# A nanobody against a restriction endonuclease domain

The surface we are looking at is mostly helical, with a short stretch of strand and loop alongside. It is made largely of hydrophobic side chains, with a few arginines and a glutamate among them. It belongs to a restriction endonuclease domain-containing protein from an unclassified Gemmatimonadota bacterium.

Here is the target: MSYVLKLRDVIVGRSDLAQRDADRRTAHGAFRPGLGWELVEPIFALLPVGDVDASDEQRSRYRRARDTLALVLYAPNGALVETSRIDITPDAASSTGLTLDVGIVDETFWRR

And here is the starting nanobody: EVQLVESGGGLVQAGGSLRLSCVASGIIISDDMMAWYRQPPGNERDWVATIILDIPTAADSVKGRFTVSRDNAKNTLYLQMNSLEPEDTATYYCWDVWSAIWGQGTLVTVSS

Modelled complex:
């Protein structure tokens, strides 16, 4: 069962979001690219992984570009999941080499 | 009525250059995510280049040779194509991601 990340009608990719932290309101999982990934990958590459020296201006540019994408997360049942942040980063420990990391404000997601 | 109209295609020798234009009407594209795709004869459409905000990106196969840009005053998207190769032969389409509108295409033929 996969969560689906979309750019409008285009599937960017999928994740099971198997790693969840209810206290921080975050979830992450291996990210499986869809056909739309090539459209957005350069935006997520604006802040390379582990670049702790990035300036405030570089970080602001990244956040503006990412937020302008207006990506939407859908649950396996097709319902929209309200998010506060969506990041996709390289991760050698991930089975796909990529991790989807999301802040989730949707209370339905957190309920058991 | 919303339209995207490509122009600038034609026959060019390998190593040559062309600039494609995509004129938008019925919408303002100045902050939209816009892309160029191409369809080689007998094949699927392939992504070529994308611009969002002031950030151009390009597929690896054309990186360094093709540059996407936008002129907001003319509501026009451009693709500058340099060092053209026969495998660049295709019908080129512009696409406005937010409106999901495609142009009708312009044919580029690169002779060896």
């Amino acid at each position: 069962m996969s969560y689906v990340l979309k750019l409008r009608d285009v599937i960017v990719g999928r994740s099971d979001l198997a790693q969840r932290d209810a206290d921080r309101r975050t979830a992450h999982g291996a990210f499986r690219p869809g056909l739309g990934w090539e459209l957005v990958e350069p935006i997520f590459a604006l802040l390379p992984v582990g670049d702790v020296d990035a300036s405030d201006e570089q970080r602001s540019r990244y956040r503006r570009a990412r937020d302008t994408l207006a990506l939407v997360l859908y649950a396996p049942n097709g319902a929209l999941v309200e998010t506060s942040r969506i990041d996709i980063t390289p991760d050698a420990a991930s089975s796909t080499g990529l991790t989807l990391d999301v802040g989730i404000v949707d209370e339905t997601f957190w309920r058991r | 009525e919303v339209q995207l109209v490509e122009s600038g295609g034609g026959l060019v020798q390998a190593g040559g250059s062309l600039r494609l234009s995509c004129v938008a009407s019925g919408i303002i594209i100045s902050d939209d995510m816009m892309a160029w795709y191409r369809q080689p004869p007998g094949n699927e459409r392939d992504w070529v280049a994308t611009i969002i905000l002031d950030i151009p990106t390009a597929a690896d196969s054309v990186k360094g040779r093709f540059t996407v840009s936008r002129d907001n005053a003319k509501n026009t998207l451009y693709l500058q194509m340099n060092s053209l190769e026969p495998e660049d032969t295709a019908t080129y389409y512009c696409w406005d991601v937010w409106s999901a509108i495609w142009g009708q295409g312009t044919l580029v033929t690169v002779s060896s």

Every structure and outcome I describe is computed, and none is measured. Residues are numbered sequentially along each chain, without an antibody numbering scheme. A script chooses replacements in the binder, and each mutant is compared with the template, the best design so far.

## CDR3 and the neighbouring loops

We begin with serine 30 to glutamate and tryptophan 98 to phenylalanine. The predicted verdict for binding is improvement, and this mutant becomes the template. Position 30, in CDR1, has no lasting target contact either way. In CDR3, Trp98 rests against the target's Arg8 and makes a backbone hydrogen bond to it. Phe98 keeps both interactions and adds the target's Leu7, Thr68 and Leu69. The smaller ring may fit better between strand and helix, though this pair alone cannot establish that.

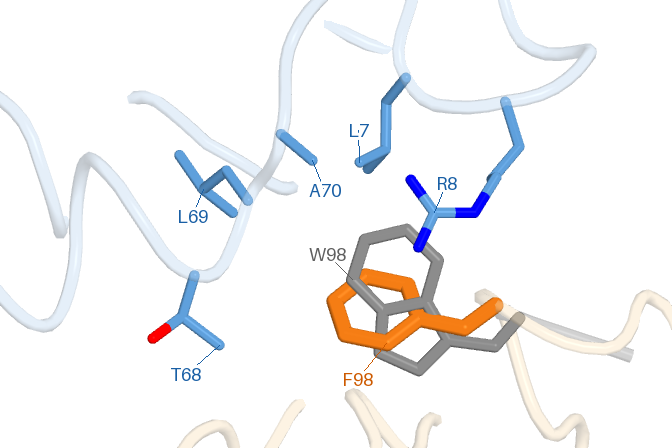
Tryptophan 98 to phenylalanine near target Leu7, Arg8, Thr68 and Leu69, with the old side chain gray, the new one orange and target residues blue. Throughout, dashed lines are the polar contacts of just the one model drawn; the description keeps to bonds found in a majority of the models.

The mutant with methionine 33 to leucine and valine 97 to isoleucine is predicted to bind less tightly than the template. Met33, in CDR1, lies against the target's Leu7, Leu39 and Leu69, which the shorter, branched leucine only grazes. Ile97 keeps the target's Leu7 and adds Arg8. Lost reach at 33 is a plausible cause, but either replacement could be responsible.

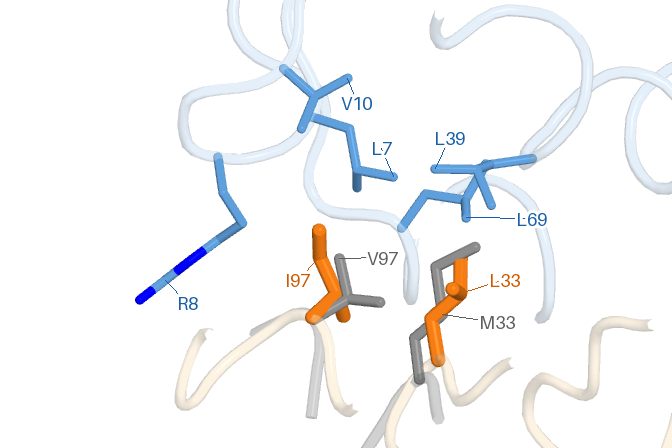
Methionine 33 to leucine and valine 97 to isoleucine, with target Leu7, Arg8, Leu39 and Leu69.

Changing methionine 33 to tryptophan and threonine 57 to isoleucine should, by prediction, make binding far weaker. Trp33 keeps the three target leucines and adds Val40. In CDR2, Ile57 extends from the target's Pro42 to Ile43 and Leu46. The added contacts do not explain the loss, although crowding might.

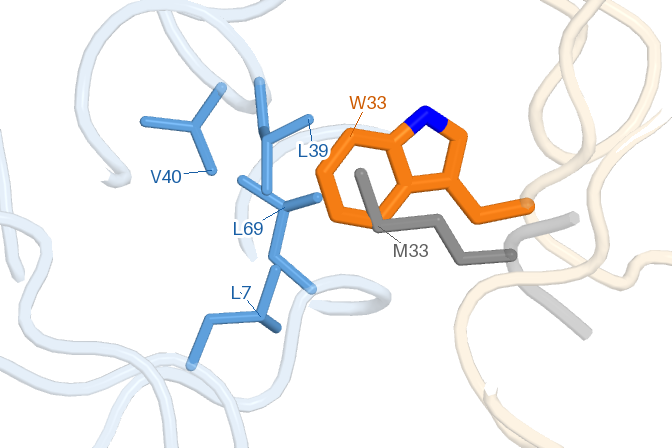
Methionine 33 to tryptophan, with target Leu7, Leu39, Val40 and Leu69.

If we change leucine 53 to phenylalanine and phenylalanine 98 to threonine, the computed verdict is severe impairment. The template's Leu53 sits on the target's Arg64 and Ala65, and its Phe98 spans strand and helix. The mutant cannot be placed reliably on the target, so we cannot read its contacts or apportion blame.

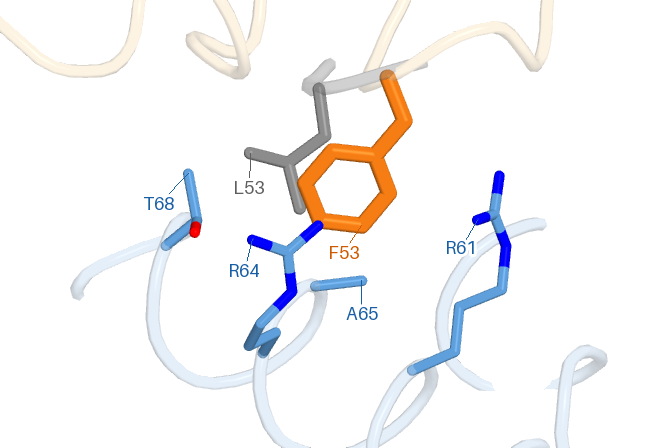
Leucine 53 to phenylalanine, with target Arg61, Arg64, Ala65 and Thr68.

The mutant with only phenylalanine 98 to leucine is predicted to bind far less tightly. The backbone hydrogen bond to the target's Arg8 survives, and the binder's Val97 gains another, but position 98 loses all its packing. Hydrophobicity alone seems insufficient here: the site appears to need a broad, flat ring.

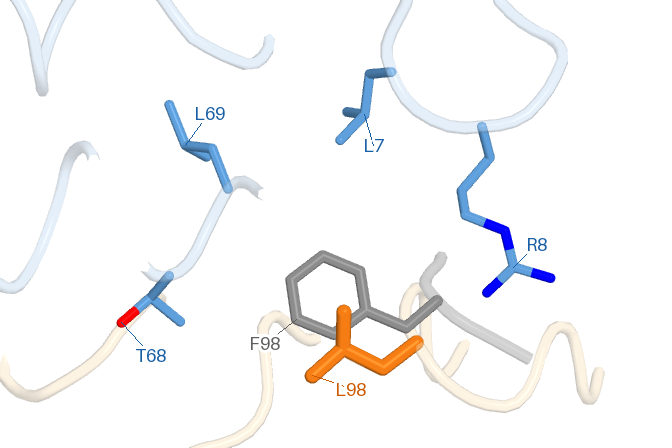
Phenylalanine 98 to leucine, with target Leu7, Arg8, Thr68 and Leu69.

## CDR2 on the target's helices

Changing threonine 57 to serine is expected to tighten binding, and we carry it forward. Both residues rest on the target's Pro42, so the contacts offer no explanation. Serine keeps the hydroxyl and drops a methyl group, perhaps easing a close fit against the proline ring.

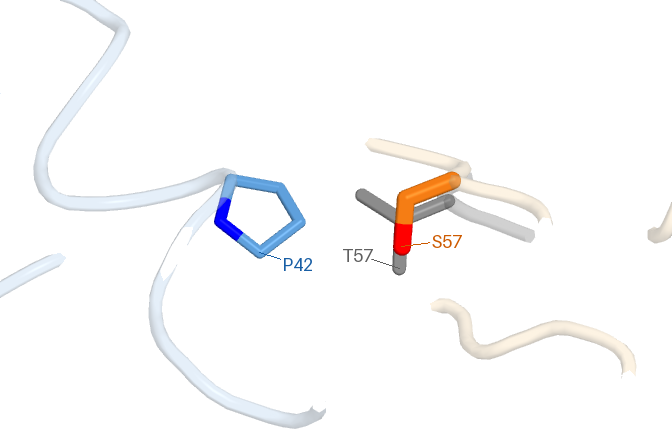
Threonine 57 to serine, beside target Pro42.

With isoleucine 28 to leucine, isoleucine 52 to leucine and serine 99 to histidine, the predicted verdict is improvement, and all three enter the template. Positions 28 and 99 have no stable hold on the target before or after. Leu52 covers the same target residues as isoleucine: Ile43, Thr68 and Leu69. Meanwhile, the binder's Met33 loses the target's Leu69, and its Tyr37 loses Leu39. Nothing here accounts for the gain or singles out one replacement.

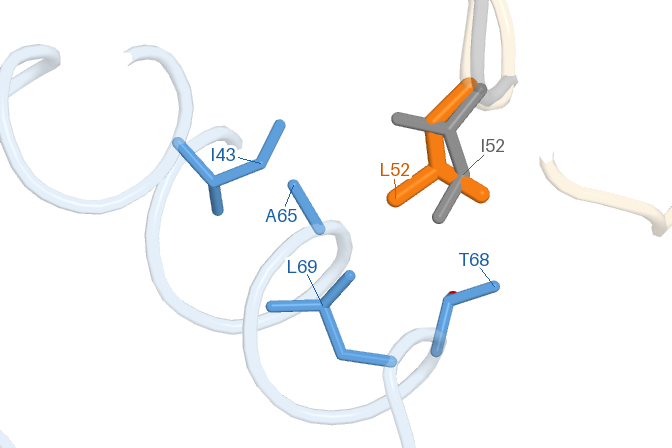
Isoleucine 52 to leucine, with target Ile43, Ala65, Thr68 and Leu69.

## CDR3 between strand and helix

The mutant with phenylalanine 98 to tyrosine is modelled as binding less tightly than the template. The ring still meets the target's Leu7 and Arg8, but packing on Thr68 gives way to a hydrogen bond with that residue's backbone. The binder's Thr50 also picks up the target's Leu39. The new bond may not repay the cost of stripping water from a hydroxyl.

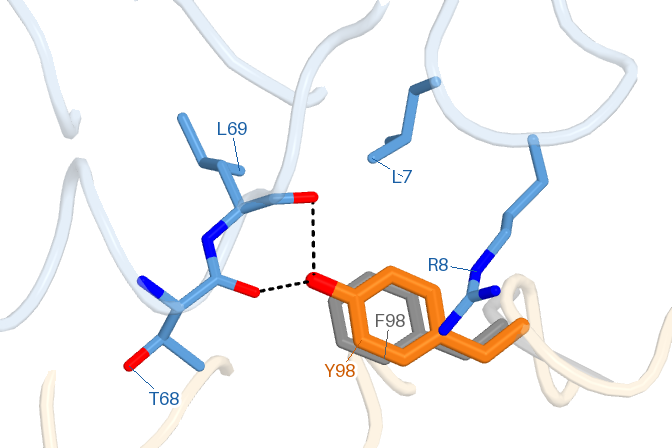
Phenylalanine 98 to tyrosine, with target Leu7, Arg8, Thr68 and Leu69.

Returning phenylalanine 98 to tryptophan is expected to weaken binding. The larger ring keeps the target's Leu7 and Arg8 but trades Thr68 for Leu69. This single replacement suggests that phenylalanine contributes to the gain in our first mutant.

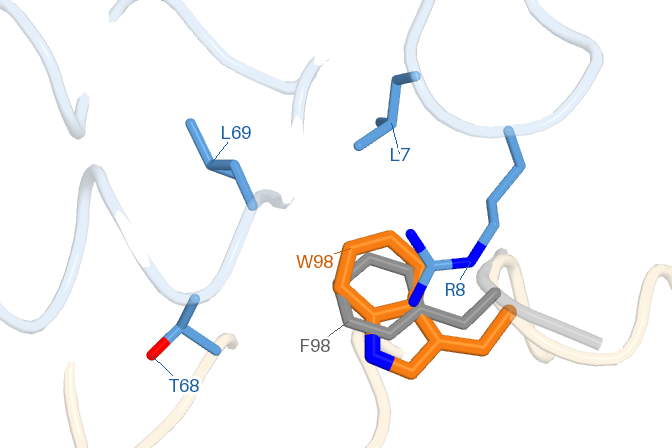
Phenylalanine 98 to tryptophan, with target Leu7, Arg8, Thr68 and Leu69.

If we change valine 97 to threonine, the computed verdict is impairment. Valine sits against the target's Leu7, whereas threonine only brushes Leu7, Arg8 and Leu39. The two have nearly the same shape, so the likely problem is a polar hydroxyl on a greasy surface.

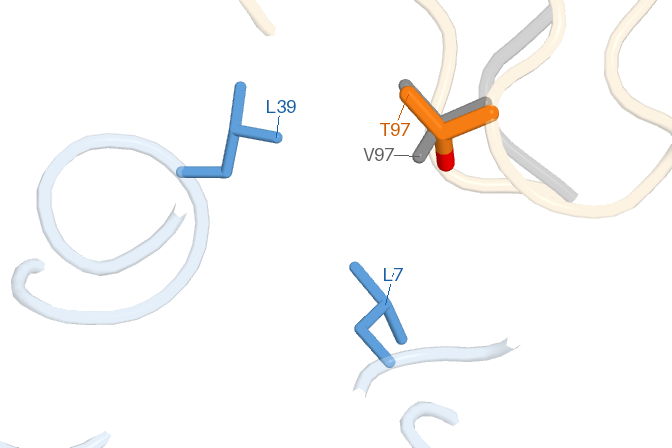
Valine 97 to threonine, with target Leu7 and Leu39.

The mutant with tryptophan 95 to leucine and phenylalanine 98 to tryptophan is predicted to bind far less tightly. Trp95 touches the target's Val10 and Leu39, and leucine holds neither. Trp98 keeps the target's Arg8 and Thr68 but loses Leu7. Since Trp98 alone costs less, the large ring at 95 probably matters too.

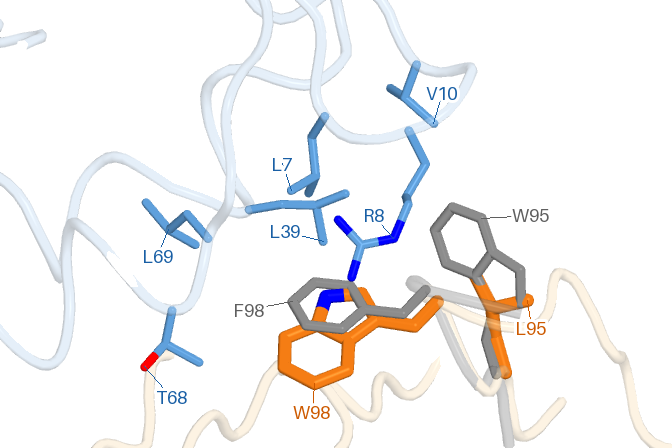
Tryptophan 95 to leucine and phenylalanine 98 to tryptophan, with target Leu7, Arg8, Val10, Leu39, Thr68 and Leu69.

## The rim and the hydrophobic centre

Changing aspartate 32 to serine and proline 56 to alanine should tighten predicted binding, and this becomes our template. Neither position keeps a target contact before or after, and the binder's Leu52 and Leu53 both lose the target's Thr68. The loops may settle differently, but the contacts leave the gain unexplained.

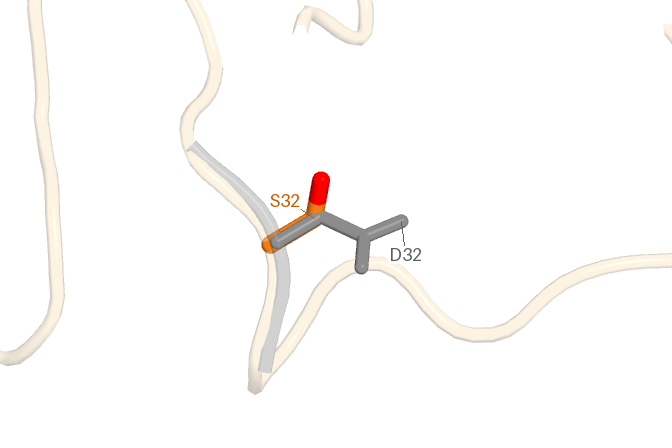
Aspartate 32 to serine, with no target residue close enough to draw.

If we try phenylalanine 98 to tryptophan on this template, the predicted verdict is again impairment. The ring again exchanges the target's Thr68 for Leu69. The binder's Met33 gains the target's Leu7, Leu52 swaps Ile43 for Thr68, and Tyr37 loses a hydrogen bond to the target's Glu38. The extra bulk seems to shift the wider interface.

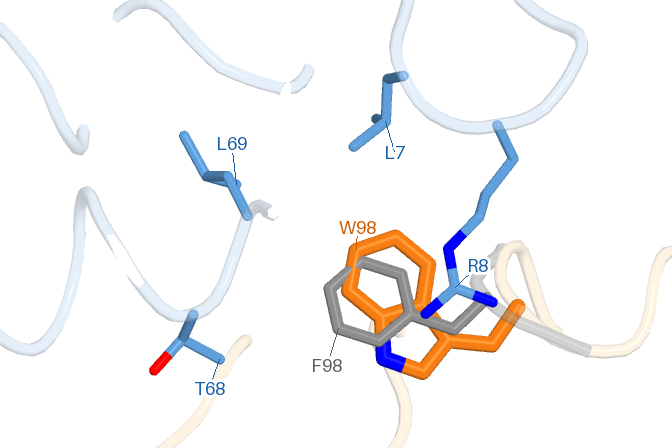
Phenylalanine 98 to tryptophan, with target Leu7, Arg8, Thr68 and Leu69.

The mutant with isoleucine 29 to leucine and methionine 33 to phenylalanine is predicted to bind about as tightly as the template, which stays. Position 29 has no regular target contact in either form. Met33 by now touches only the target's Leu39, and phenylalanine adds Leu7 and Leu69. The binder's Phe98 also regains its backbone hydrogen bond to the target's Arg8. A ring seems tolerated at 33, without net benefit in this pairing.

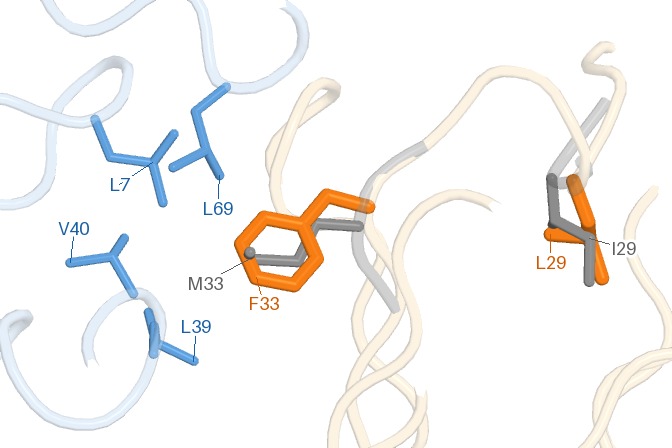
Isoleucine 29 to leucine and methionine 33 to phenylalanine, with target Leu7, Leu39, Val40 and Leu69.

Combining aspartate 31 to asparagine, leucine 53 to isoleucine and serine 57 to tryptophan is expected to make binding far weaker. Position 31 loses its faint touch on the target's Thr68, Ile53 adds Thr68 to Arg64 and Ala65, and Trp57 stays on Pro42. The binder's Met33 and Ile55 gain packing, while Tyr37 loses its bond to the target's Glu38. Bulk at 57 is a suspect, given the earlier serine and isoleucine results, but it is not isolated.

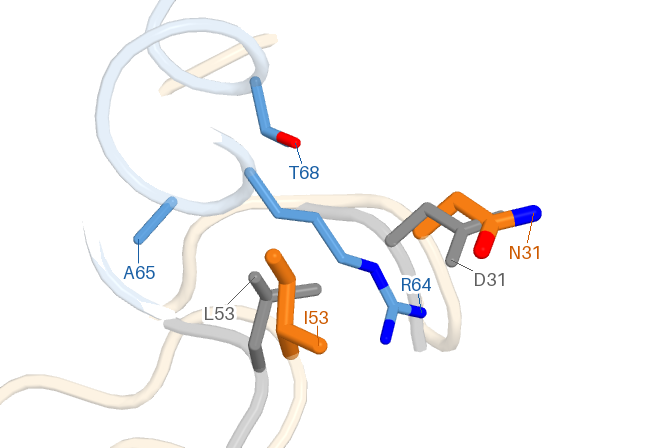
Aspartate 31 to asparagine and leucine 53 to isoleucine, with target Arg64, Ala65 and Thr68.

If we change aspartate 31 to glutamate, the computed verdict is essentially no change, and we keep the template. Aspartate only skims the target's Thr68, while the longer glutamate forms a salt bridge with Arg64. Water may compete for these charges, leaving little net gain.

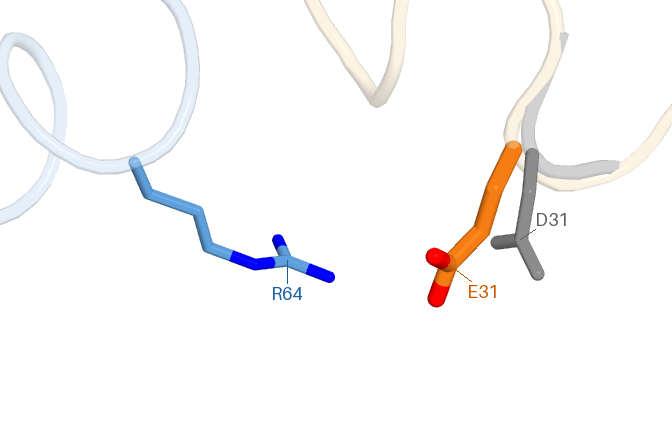
Aspartate 31 to glutamate, beside target Arg64.

## The whole interface

The best design is the template that acquires Ser32 and Ala56, and it also carries Leu28, Glu30, Leu52, Ser57, Phe98 and His99. Its interface is modelled with confidence, and it is predicted to bind far better than the start.

Here is its sequence: EVQLVESGGGLVQAGGSLRLSCVASGILIEDSMMAWYRQPPGNERDWVATILLDIASAADSVKGRFTVSRDNAKNTLYLQMNSLEPEDTATYYCWDVFHAIWGQGTLVTVSS

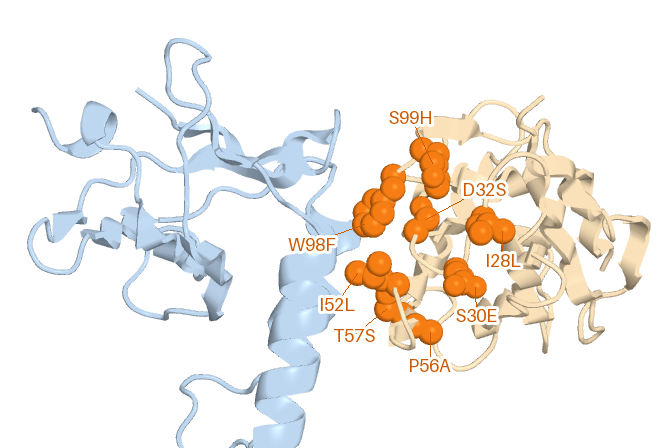
The final complex, with the target pale blue, the binder pale orange and side chains that differ from the start as orange spheres.

So what does this target want? In CDR3, the predictions favor phenylalanine at 98 against the target's Leu7, Arg8 and Thr68, nonpolar valine at 97 on Leu7, and probably large tryptophan at 95 on Val10 and Leu39. Methionine at 33 also meets the target's Leu39, and phenylalanine seems tolerated there.

In CDR2, they favor small serine at 57 on the target's Pro42. The best model also lays aliphatic Leu52, Leu53 and Ile55 along the helices, pairs Asp54 with the target's Arg61, and sets framework Tyr37 and Trp47 against the target's Glu38, though none of these is tested alone.

The predictions argue against leucine, tyrosine or tryptophan at 98, a hydroxyl at 97 and, less certainly, bulk at 57 or leucine or tryptophan at 33. Above all, they favor side chains that fit, since extra contacts alone do not reliably improve a design.